The target is the Bacillus Fur-regulated basic protein FbpA: MRERKYSVDERTYTLLEYGKEYLKKTYKETNGASIDPRTLTDEEIMSHGLEFLNERMMEDENVFEIKC

The starting binder is a nanobody, numbered sequentially along its chain: QVQLVESGGGLVQAGGSLRLSCAASGSITSDDYMGWYRQAPGKQRDFLAVIMPESRTVYADSVKGRFTISRDNAKNTAYLQMNSLKVEDTAVYYCAAIIFDRRIKMYWGQGTQVTVSS

Predicted complex (target, then binder):
Amino acid sequence: MRERKYSVDERTYTLLEYGKEYLKKTYKETNGASIDPRTLTDEEIMSHGLEFLNERMMEDENVFEIKC
Amino acid sequence: QVQLVESGGGLVQAGGSLRLSCAASGSITSDDYMGWYRQAPGKQRDFLAVIMPESRTVYADSVKGRFTISRDNAKNTAYLQMNSLKVEDTAVYYCAAIIFDRRIKMYWGQGTQVTVSS
């Protein structure tokens, strides 16, 4: 049984925040050689967030929290 | 229990088209996200496309304009229309479900092989 229904805005915000977190970390670690998230649209950031979730969930079984 | 079954893969010549299908069962509803990823030998699994409620979609830059994700909520089935296929599109294609239930949960199908020959 699902605990509650999450709105589109809550889910979108969650994916955007994970995308930003991942891209900022990568940009810092590569001294600016990777993509700077400040240059990206929300759709582009979300695409990277969806890629990041895939990588982390495949490495360990951590379940990411929903950001509200 | 979540189950995802991909179909429609196969051998196709470069420039050709294929349509992949993913039938979802169990607790997946039209309110959940469905998407497609692919994995070529020796590479990480890459995001391709996701379809969200109200027909909102997100695509990876590498497939924009060539691939189209769609969903038939009555059949609980997602589709990936792949046009203008290239040899570099050769991979195992995985259907994914993304569920927001206290946490983000991802579920995968078994994958379907797509091979693009020149």
């Amino acid at each position: 049984m699902r605990e509650r229904k999450y709105s589109v805005d809550e889910r979108t915000y969650t994916l955007l925040e994970y995308g930003k977190e991942y891209l900022k970390k990568t940009y810092k670690e590569t001294n600016g050689a990777s993509i700077d998230p400040r240059t990206l649209t929300d759709e582009e950031i979300m695409s990277h967030g969806l890629e990041f979730l895939n990588e982390r969930m495949m490495e360990d079984e951590n379940v990411f929290e929903i950001k509200c | 229990q979540v189950q995802l079954v991909e179909s429609g893969g196969g051998l196709v010549q470069a420039g050709g088209s294929l349509r992949l299908s993913c039938a979802a069962s169990g607790s997946i509803t039209s309110d959940d996200y469905m998407g497609w990823y692919r994995q070529a030998p020796g590479k990480q699994r890459d995001f391709l496309a996701v379809i969200m409620p109200e027909s909102r979609t997100v695509y990876a830059d590498s497939v924009k304009g060539r691939f189209t994700i769609s969903r038939d909520n009555a059949k609980n089935t997602a589709y990936l229309q792949m046009n203008s296929l290239k040899v570099e599109d050769t991979a195992v294609y995985y259907c994914a479900a993304i569920i927001f239930d206290r946490r983000i949960k991802m579920y995968w199908g078994q994958g379907t092989q797509v091979t693009v020959s020149s």

The structures discussed here are computed, so every effect on binding is a prediction rather than a measurement.

## Round 1: D101G

The first replacement removes the side chain of binder Asp101 in CDR3, which lies against target Arg2 and hydrogen-bonds to the backbone of Glu3. Predicted binding is essentially unchanged, and the starting design remains the current lead. Glycine only grazes target Tyr6 and Ile66. CDR1 loses its bonds to target Arg2, but binder Arg102 gains a backbone hydrogen bond with target Ile66, which may compensate.

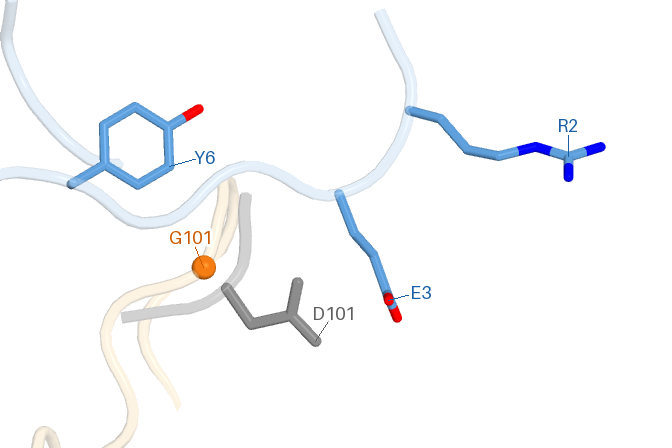
D101G near target Arg2, Glu3 and Tyr6, with the old side chain in gray, the new in orange and target residues in blue. Here and below, any dashes link polar atoms that lie close in one sampled model; some don't hold up in repeat predictions, and the text doesn't count them.

## Round 2: D101T

The same aspartate, in contact with target Arg2 and Glu3, now becomes threonine. The calculation has no real preference, so the lead stands. Threonine rests against target Glu3, which also forms a salt bridge with binder Lys105. Meanwhile binder Phe100 loses touch with target Tyr6 and Thr14, so gains and losses plausibly cancel.

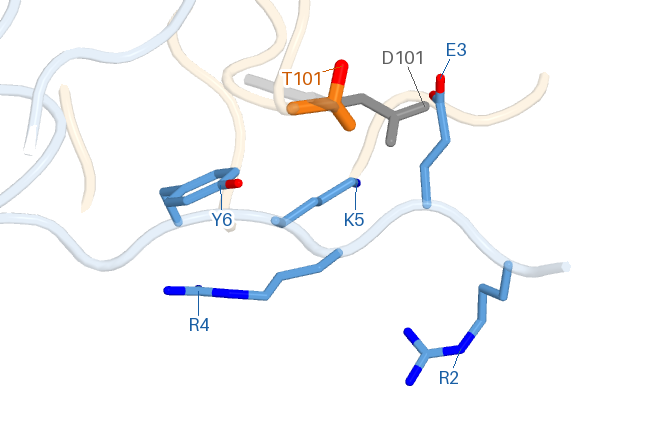
D101T beside the target stretch from Arg2 to Tyr6.

## Round 3: I104Y

Tyrosine replaces binder Ile104, a CDR3 residue that sits among target Thr14, Tyr18, Leu53, Met57 and Phe64 and pairs its backbone with that of Phe64. This is predicted to impair binding, and isoleucine stays. The model cannot place the variant reliably, so contacts offer no explanation, though a large, rigid ring may not fit this mostly hydrophobic pocket.

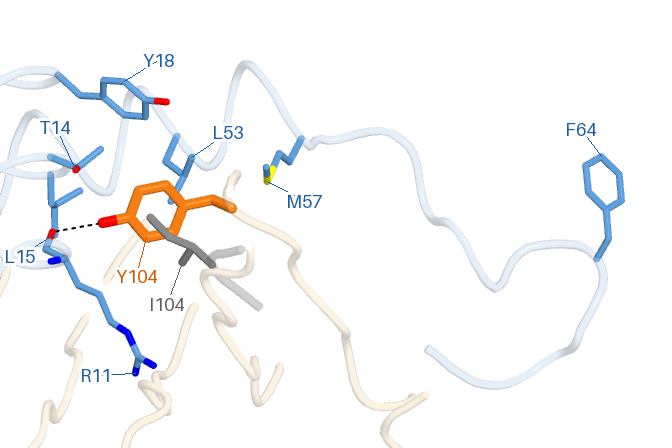
I104Y among target residues including Tyr18, Leu53, Met57 and Phe64.

## Round 4: M106S

Binder Met106, also in CDR3, leans on target Leu53 and Met57. With serine in its place, the nanobody is far less likely to bind, by the model, and the replacement is dropped. Again no dependable structure emerges. One possibility is that so short a polar side chain leaves this nonpolar helix surface uncovered.

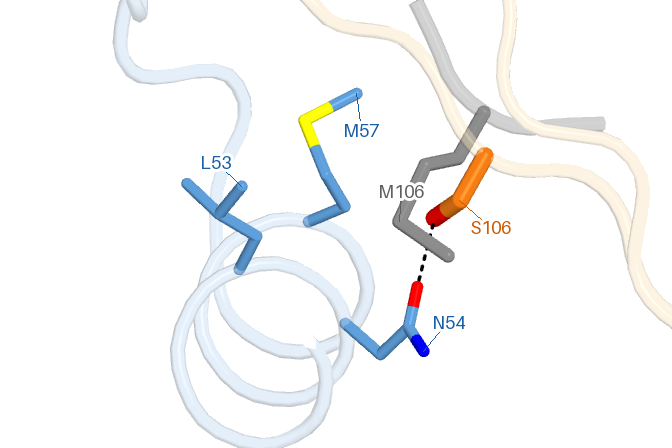
M106S with target Leu53, Asn54 and Met57.

## Round 5: S27T

In CDR1, binder Ser27 hydrogen-bonds through its backbone to target Arg2. Changing it to threonine leaves predicted binding about level, and serine is retained. The same bond persists, as expected of an interaction that does not use the side chain.

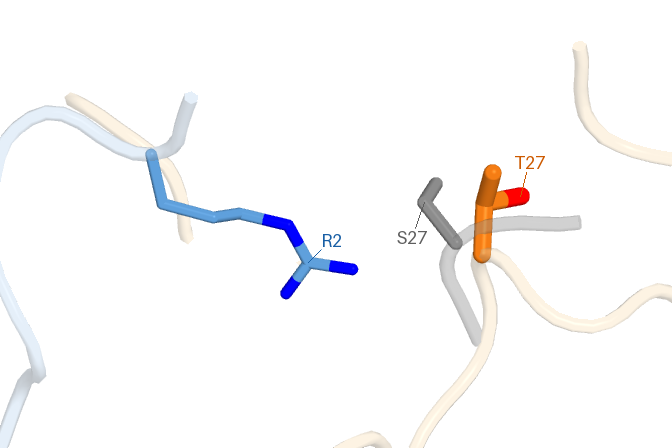
S27T next to target Arg2.

## Round 6: Y33D

Binder Tyr33 in CDR1, which lies against target Arg11 and Leu15, becomes aspartate. The replacement is predicted to improve binding and gives a new lead. Asp33 takes over from binder Asp31 as the salt-bridge partner of target Arg11, while Asp31 pairs with target Lys5. Binder Met52 and Pro53 also reach target Thr12 and Val8, respectively. Giving both basic residues an acidic partner probably outweighs the loss of the ring.

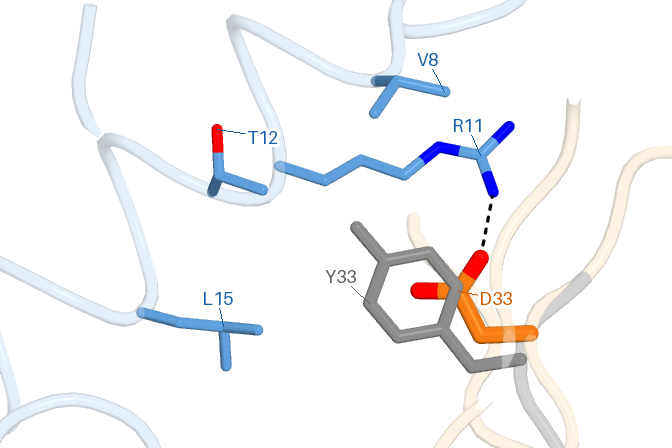
Y33D facing target Val8, Arg11, Thr12 and Leu15.

## Round 7: T57Y

Tyrosine replaces binder Thr57, a CDR2 residue that only brushes target Glu43. The calculation rates the two alike, so the lead is unchanged. Tyrosine makes the same marginal contact, suggesting that extra bulk here points away from useful surface.

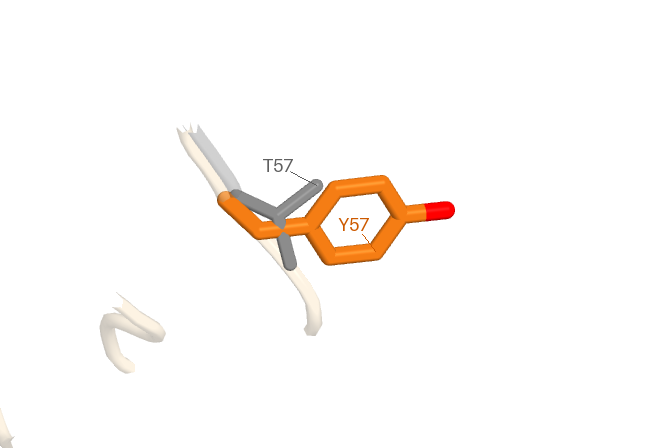
T57Y, with no target residue near enough to show.

## Round 8: F100L

Binder Phe100 in CDR3 nestles among target Tyr6, Arg11, Thr14, Leu15 and Ile66. Leucine at this position is disfavored by the calculation and is not kept. It still meets target Tyr6, Arg11 and Ile66 but no longer reaches Thr14 or Leu15. Hydrophobic character alone seems insufficient where the broader ring fills more of the site.

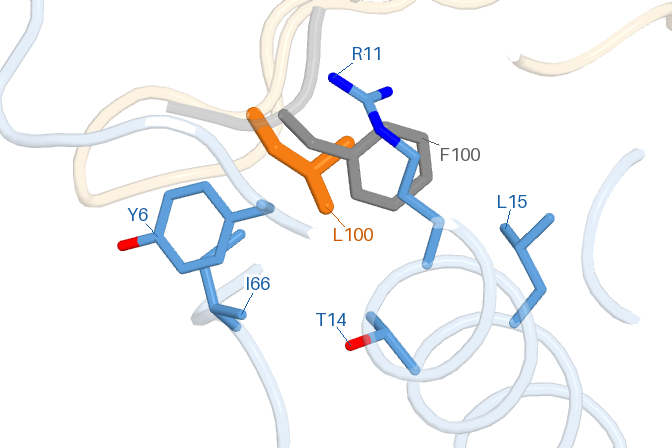
F100L surrounded by target Tyr6, Arg11, Thr14, Leu15 and Ile66.

## Round 9: I104V

In the current lead, binder Ile104 touches target Tyr18, Met57, Phe64 and Ile66. Shortening it to valine makes little difference to predicted binding, and isoleucine remains. Valine contacts target Leu53 and Phe64 and preserves the backbone bond to Phe64. Taken with the tyrosine result, this suggests that the pocket suits compact, branched aliphatic residues.

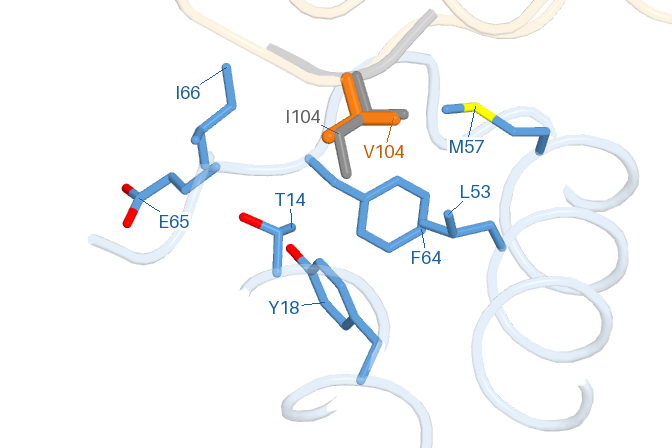
I104V with target residues including Tyr18, Leu53, Met57, Phe64 and Ile66.

## Round 10: R102G

Binder Arg102 in CDR3 forms a salt bridge with target Glu3 and a backbone hydrogen bond with Ile66. Replacing it with glycine is predicted to diminish binding, so arginine stays. Both interactions vanish, the backbone bonds instead to target Arg4, and binder Asp101 ends up near the similarly charged target Glu3. Glycine's flexibility may let the loop settle into a less suitable arrangement.

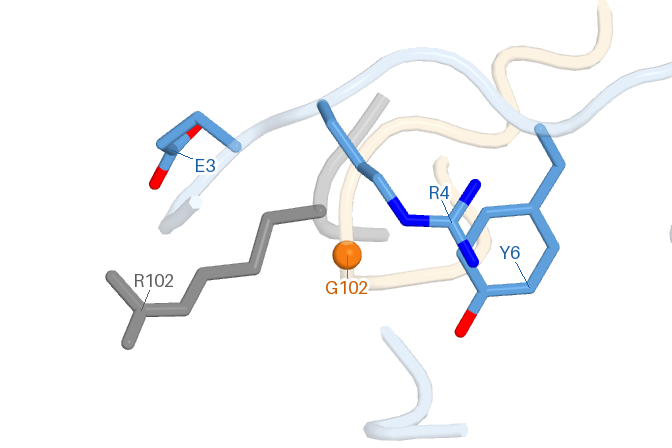
R102G near target Glu3, Arg4 and Tyr6.

## Round 11: D101T

Threonine again replaces binder Asp101, which in the lead carrying Y33D touches only target Arg2. This time the nanobody is more likely to bind, by the model, and the replacement is carried forward. Thr101 lies along target Glu3, Arg4 and Lys5, and binder Asp32 succeeds Asp31 as the partner of that lysine. A neutral residue may sit more easily beside target Glu3, but round 2 shows that the benefit depends on the surrounding sequence.

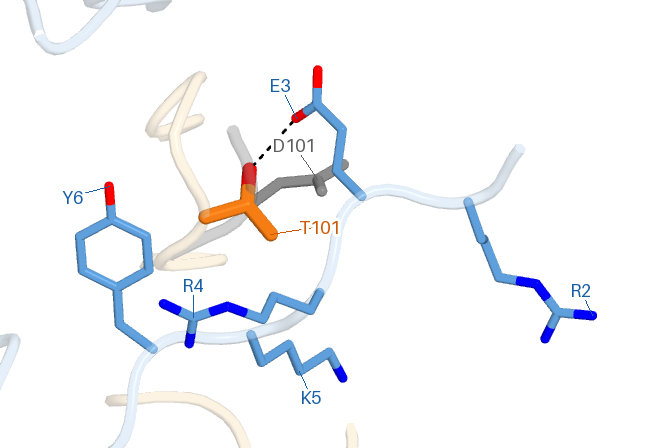
D101T alongside target Arg2, Glu3, Arg4, Lys5 and Tyr6.

## Round 12: R102Y

Binder Arg102 now pairs its charge with target Glu65 and hydrogen-bonds to the backbone of Ile66. Tyrosine here is neutral in the calculation, and the lead holds. Its side chain meets target Glu3, Tyr6 and Glu65, while the bond between the backbones survives. Given the glycine result, a substantial side chain that preserves this pairing seems to matter more than charge.

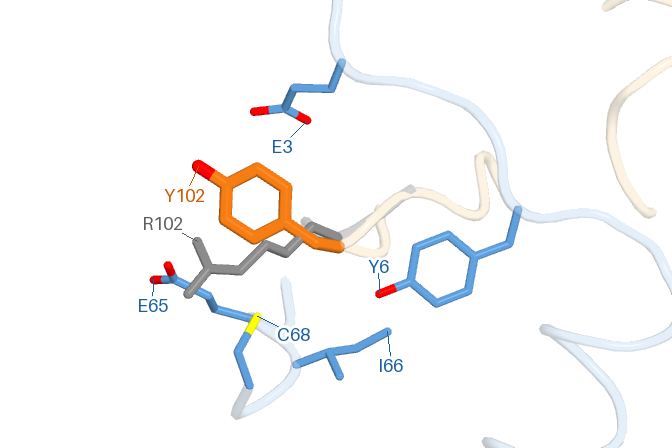
R102Y amid target Glu3, Tyr6, Glu65, Ile66 and Cys68.

## Round 13: D32Y

Binder Asp32 in CDR1, salt-bridged to target Lys5, becomes tyrosine. The model makes this variant less likely to bind, and it is set aside. Tyrosine finds no stable contact, and binder Asp31, Asp33 and Met52 each lose an interaction with target Arg11. A new salt bridge from binder Glu54 to that arginine apparently cannot make up the difference.

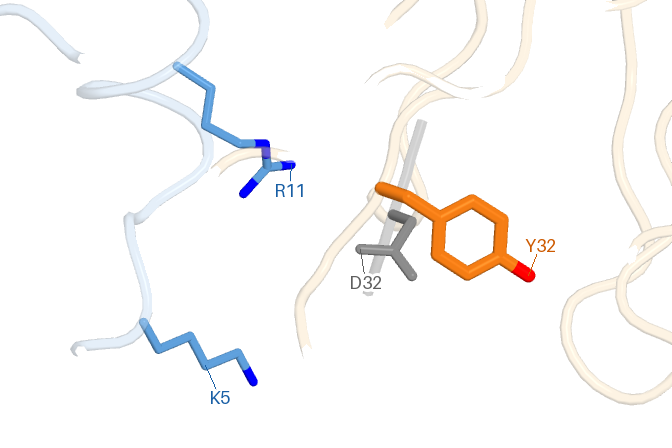
D32Y with target Lys5 and Arg11.

## Round 14: T101V

Valine swaps a hydroxyl for a methyl at binder Thr101, which contacts target Glu3, Arg4 and Lys5. Computed binding hardly moves, so threonine is kept. Valine touches only target Glu3, while binder Phe100 gains contact with target Ile66. The hydroxyl appears dispensable if the residue remains small and uncharged.

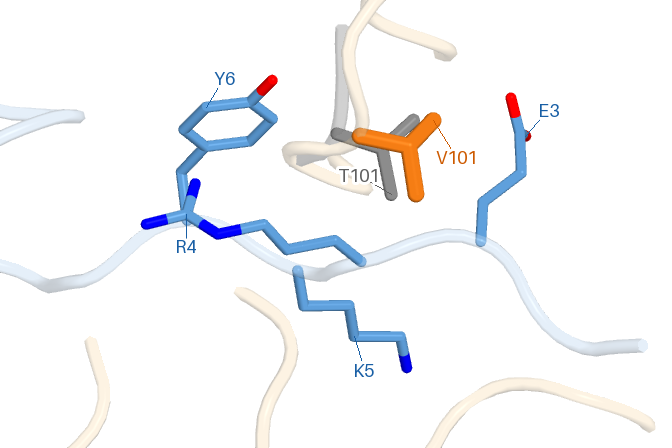
T101V beside target Glu3, Arg4, Lys5 and Tyr6.

## Round 15: D31R

This replacement reverses the charge of binder Asp31, whose backbone hydrogen-bonds to target Arg11. The calculation neither favors nor disfavors it, and aspartate stays. Arginine makes the same backbone bond. Unlike its neighbor Asp32, this binder residue no longer has a salt bridge to lose, which probably explains its tolerance.

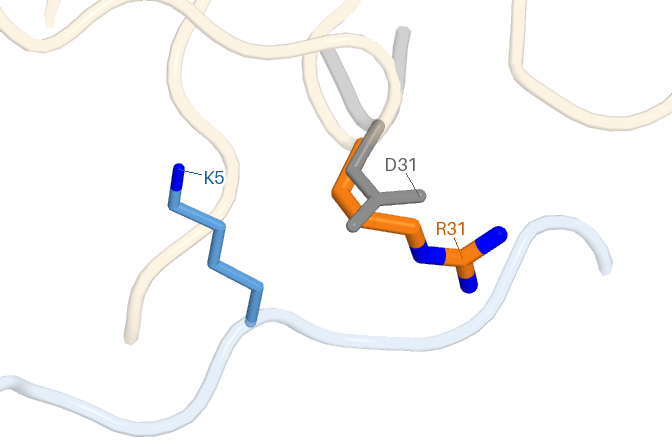
D31R near target Lys5.

## Round 16: M106R

Binder Met106 now touches target Met57 and pairs its backbone with that of Asn62. Arginine in its place is predicted to boost binding and joins the lead. It retains both interactions and adds hydrogen bonds to target Asn54 and Asn62, while several framework contacts shift. Its long stem likely supplies the nonpolar cover that serine cannot, and its tip offers hydrogen-bond donors that methionine lacks.

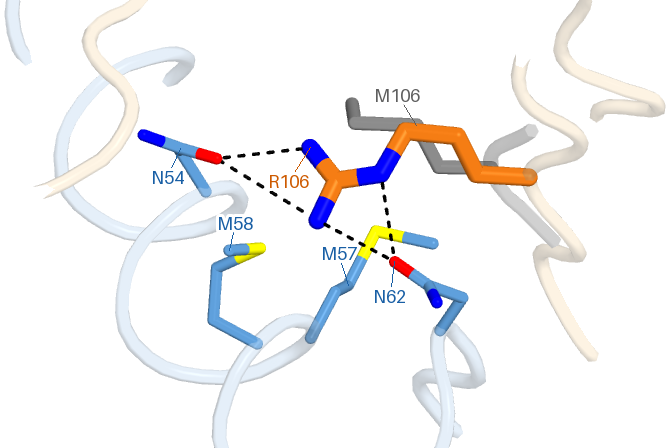
M106R among target Asn54, Met57, Met58 and Asn62.

## Round 17: Y59F

Phenylalanine replaces binder Tyr59 in CDR2, whose backbone hydrogen-bonds to target Ser47. No appreciable change in binding is predicted, and the lead stands. The bond remains, so the missing hydroxyl seems to contribute little.

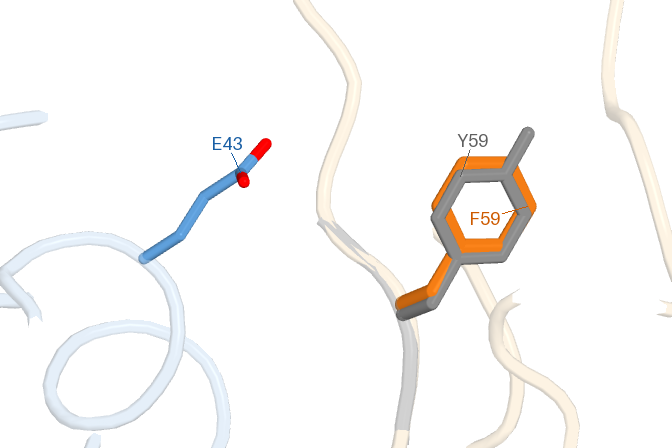
Y59F with target Glu43.

## Round 18: V58I

Binder Val58 in CDR2 rests on a target helix at Met46, Ser47 and Leu50. Isoleucine is about as likely to bind, by the model, and is not adopted. It meets the same residues, suggesting that valine already covers this patch adequately.

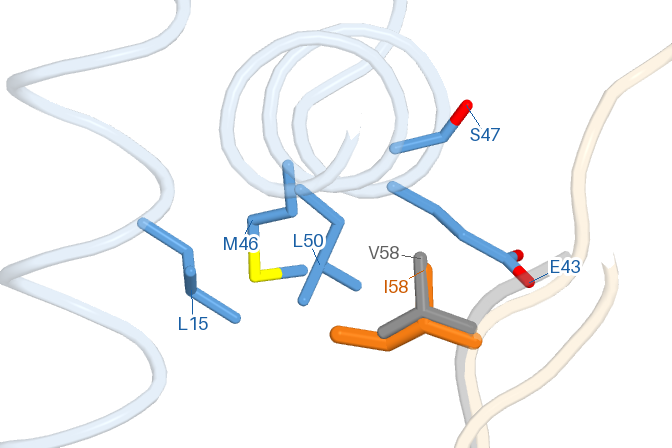
V58I with target residues including Met46, Ser47 and Leu50.

## Round 19: V50I

Binder Val50 in CDR2, which touches target Leu50, becomes isoleucine. The calculation is indifferent, and valine remains. The larger side chain still reaches only that leucine, so the added carbon apparently finds little more to bury.

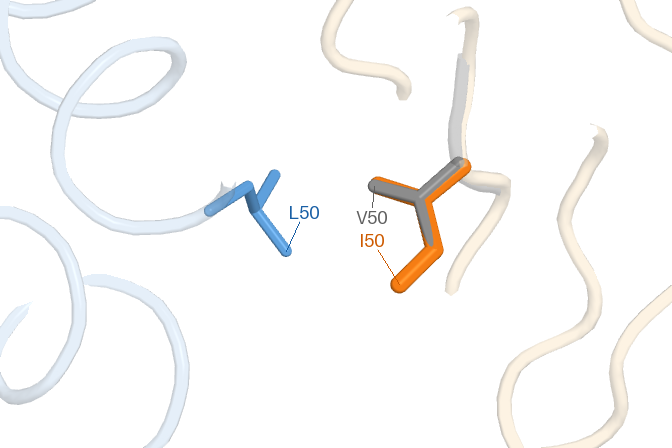
V50I against target Leu50.

## What the target wants

The best design carries Y33D, D101T and M106R. The calculation favors it over the start by a large margin and models its interface with confidence.

Its sequence is: QVQLVESGGGLVQAGGSLRLSCAASGSITSDDDMGWYRQAPGKQRDFLAVIMPESRTVYADSVKGRFTISRDNAKNTAYLQMNSLKVEDTAVYYCAAIIFTRRIKRYWGQGTQVTVSS

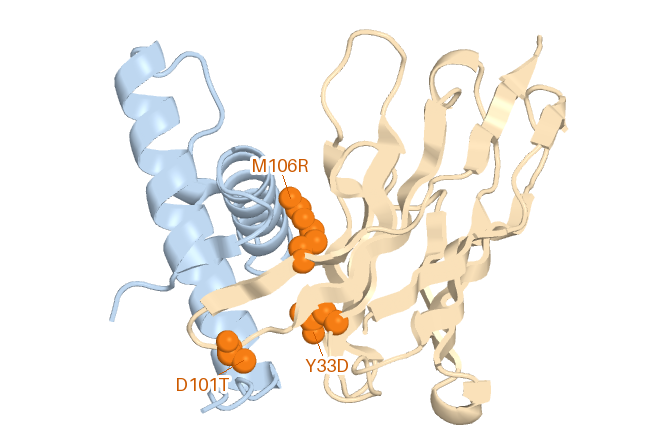
The final complex, with the target in pale blue, the binder in pale orange and the side chains changed by Y33D, D101T and M106R as orange spheres.

The predictions favor a binder anchored by CDR3, whose backbone at positions 100, 102, 104 and 106 hydrogen-bonds to target Tyr6, Ile66, Phe64 and Asn62, respectively. Binder position 100 prefers phenylalanine's broad ring, and 104 a compact aliphatic side chain. Position 102 accepts a large residue such as arginine or tyrosine, while 106 does best with arginine, which covers target Met57 and reaches the nearby asparagines.

In CDR1, the model favors acidic residues at 32 and 33, opposite target Lys5 and Arg11. With binder Asp33 present, it also prefers a small neutral residue at 101. Valine suffices at binder positions 50 and 58 against the target helix, and the replacements tried at 27, 31, 57 and 59 change little.

The predictions argue against leucine at binder position 100, glycine at 102, a bulky ring at 104, a short polar residue at 106, and trading the acid at 32 for an aromatic side chain.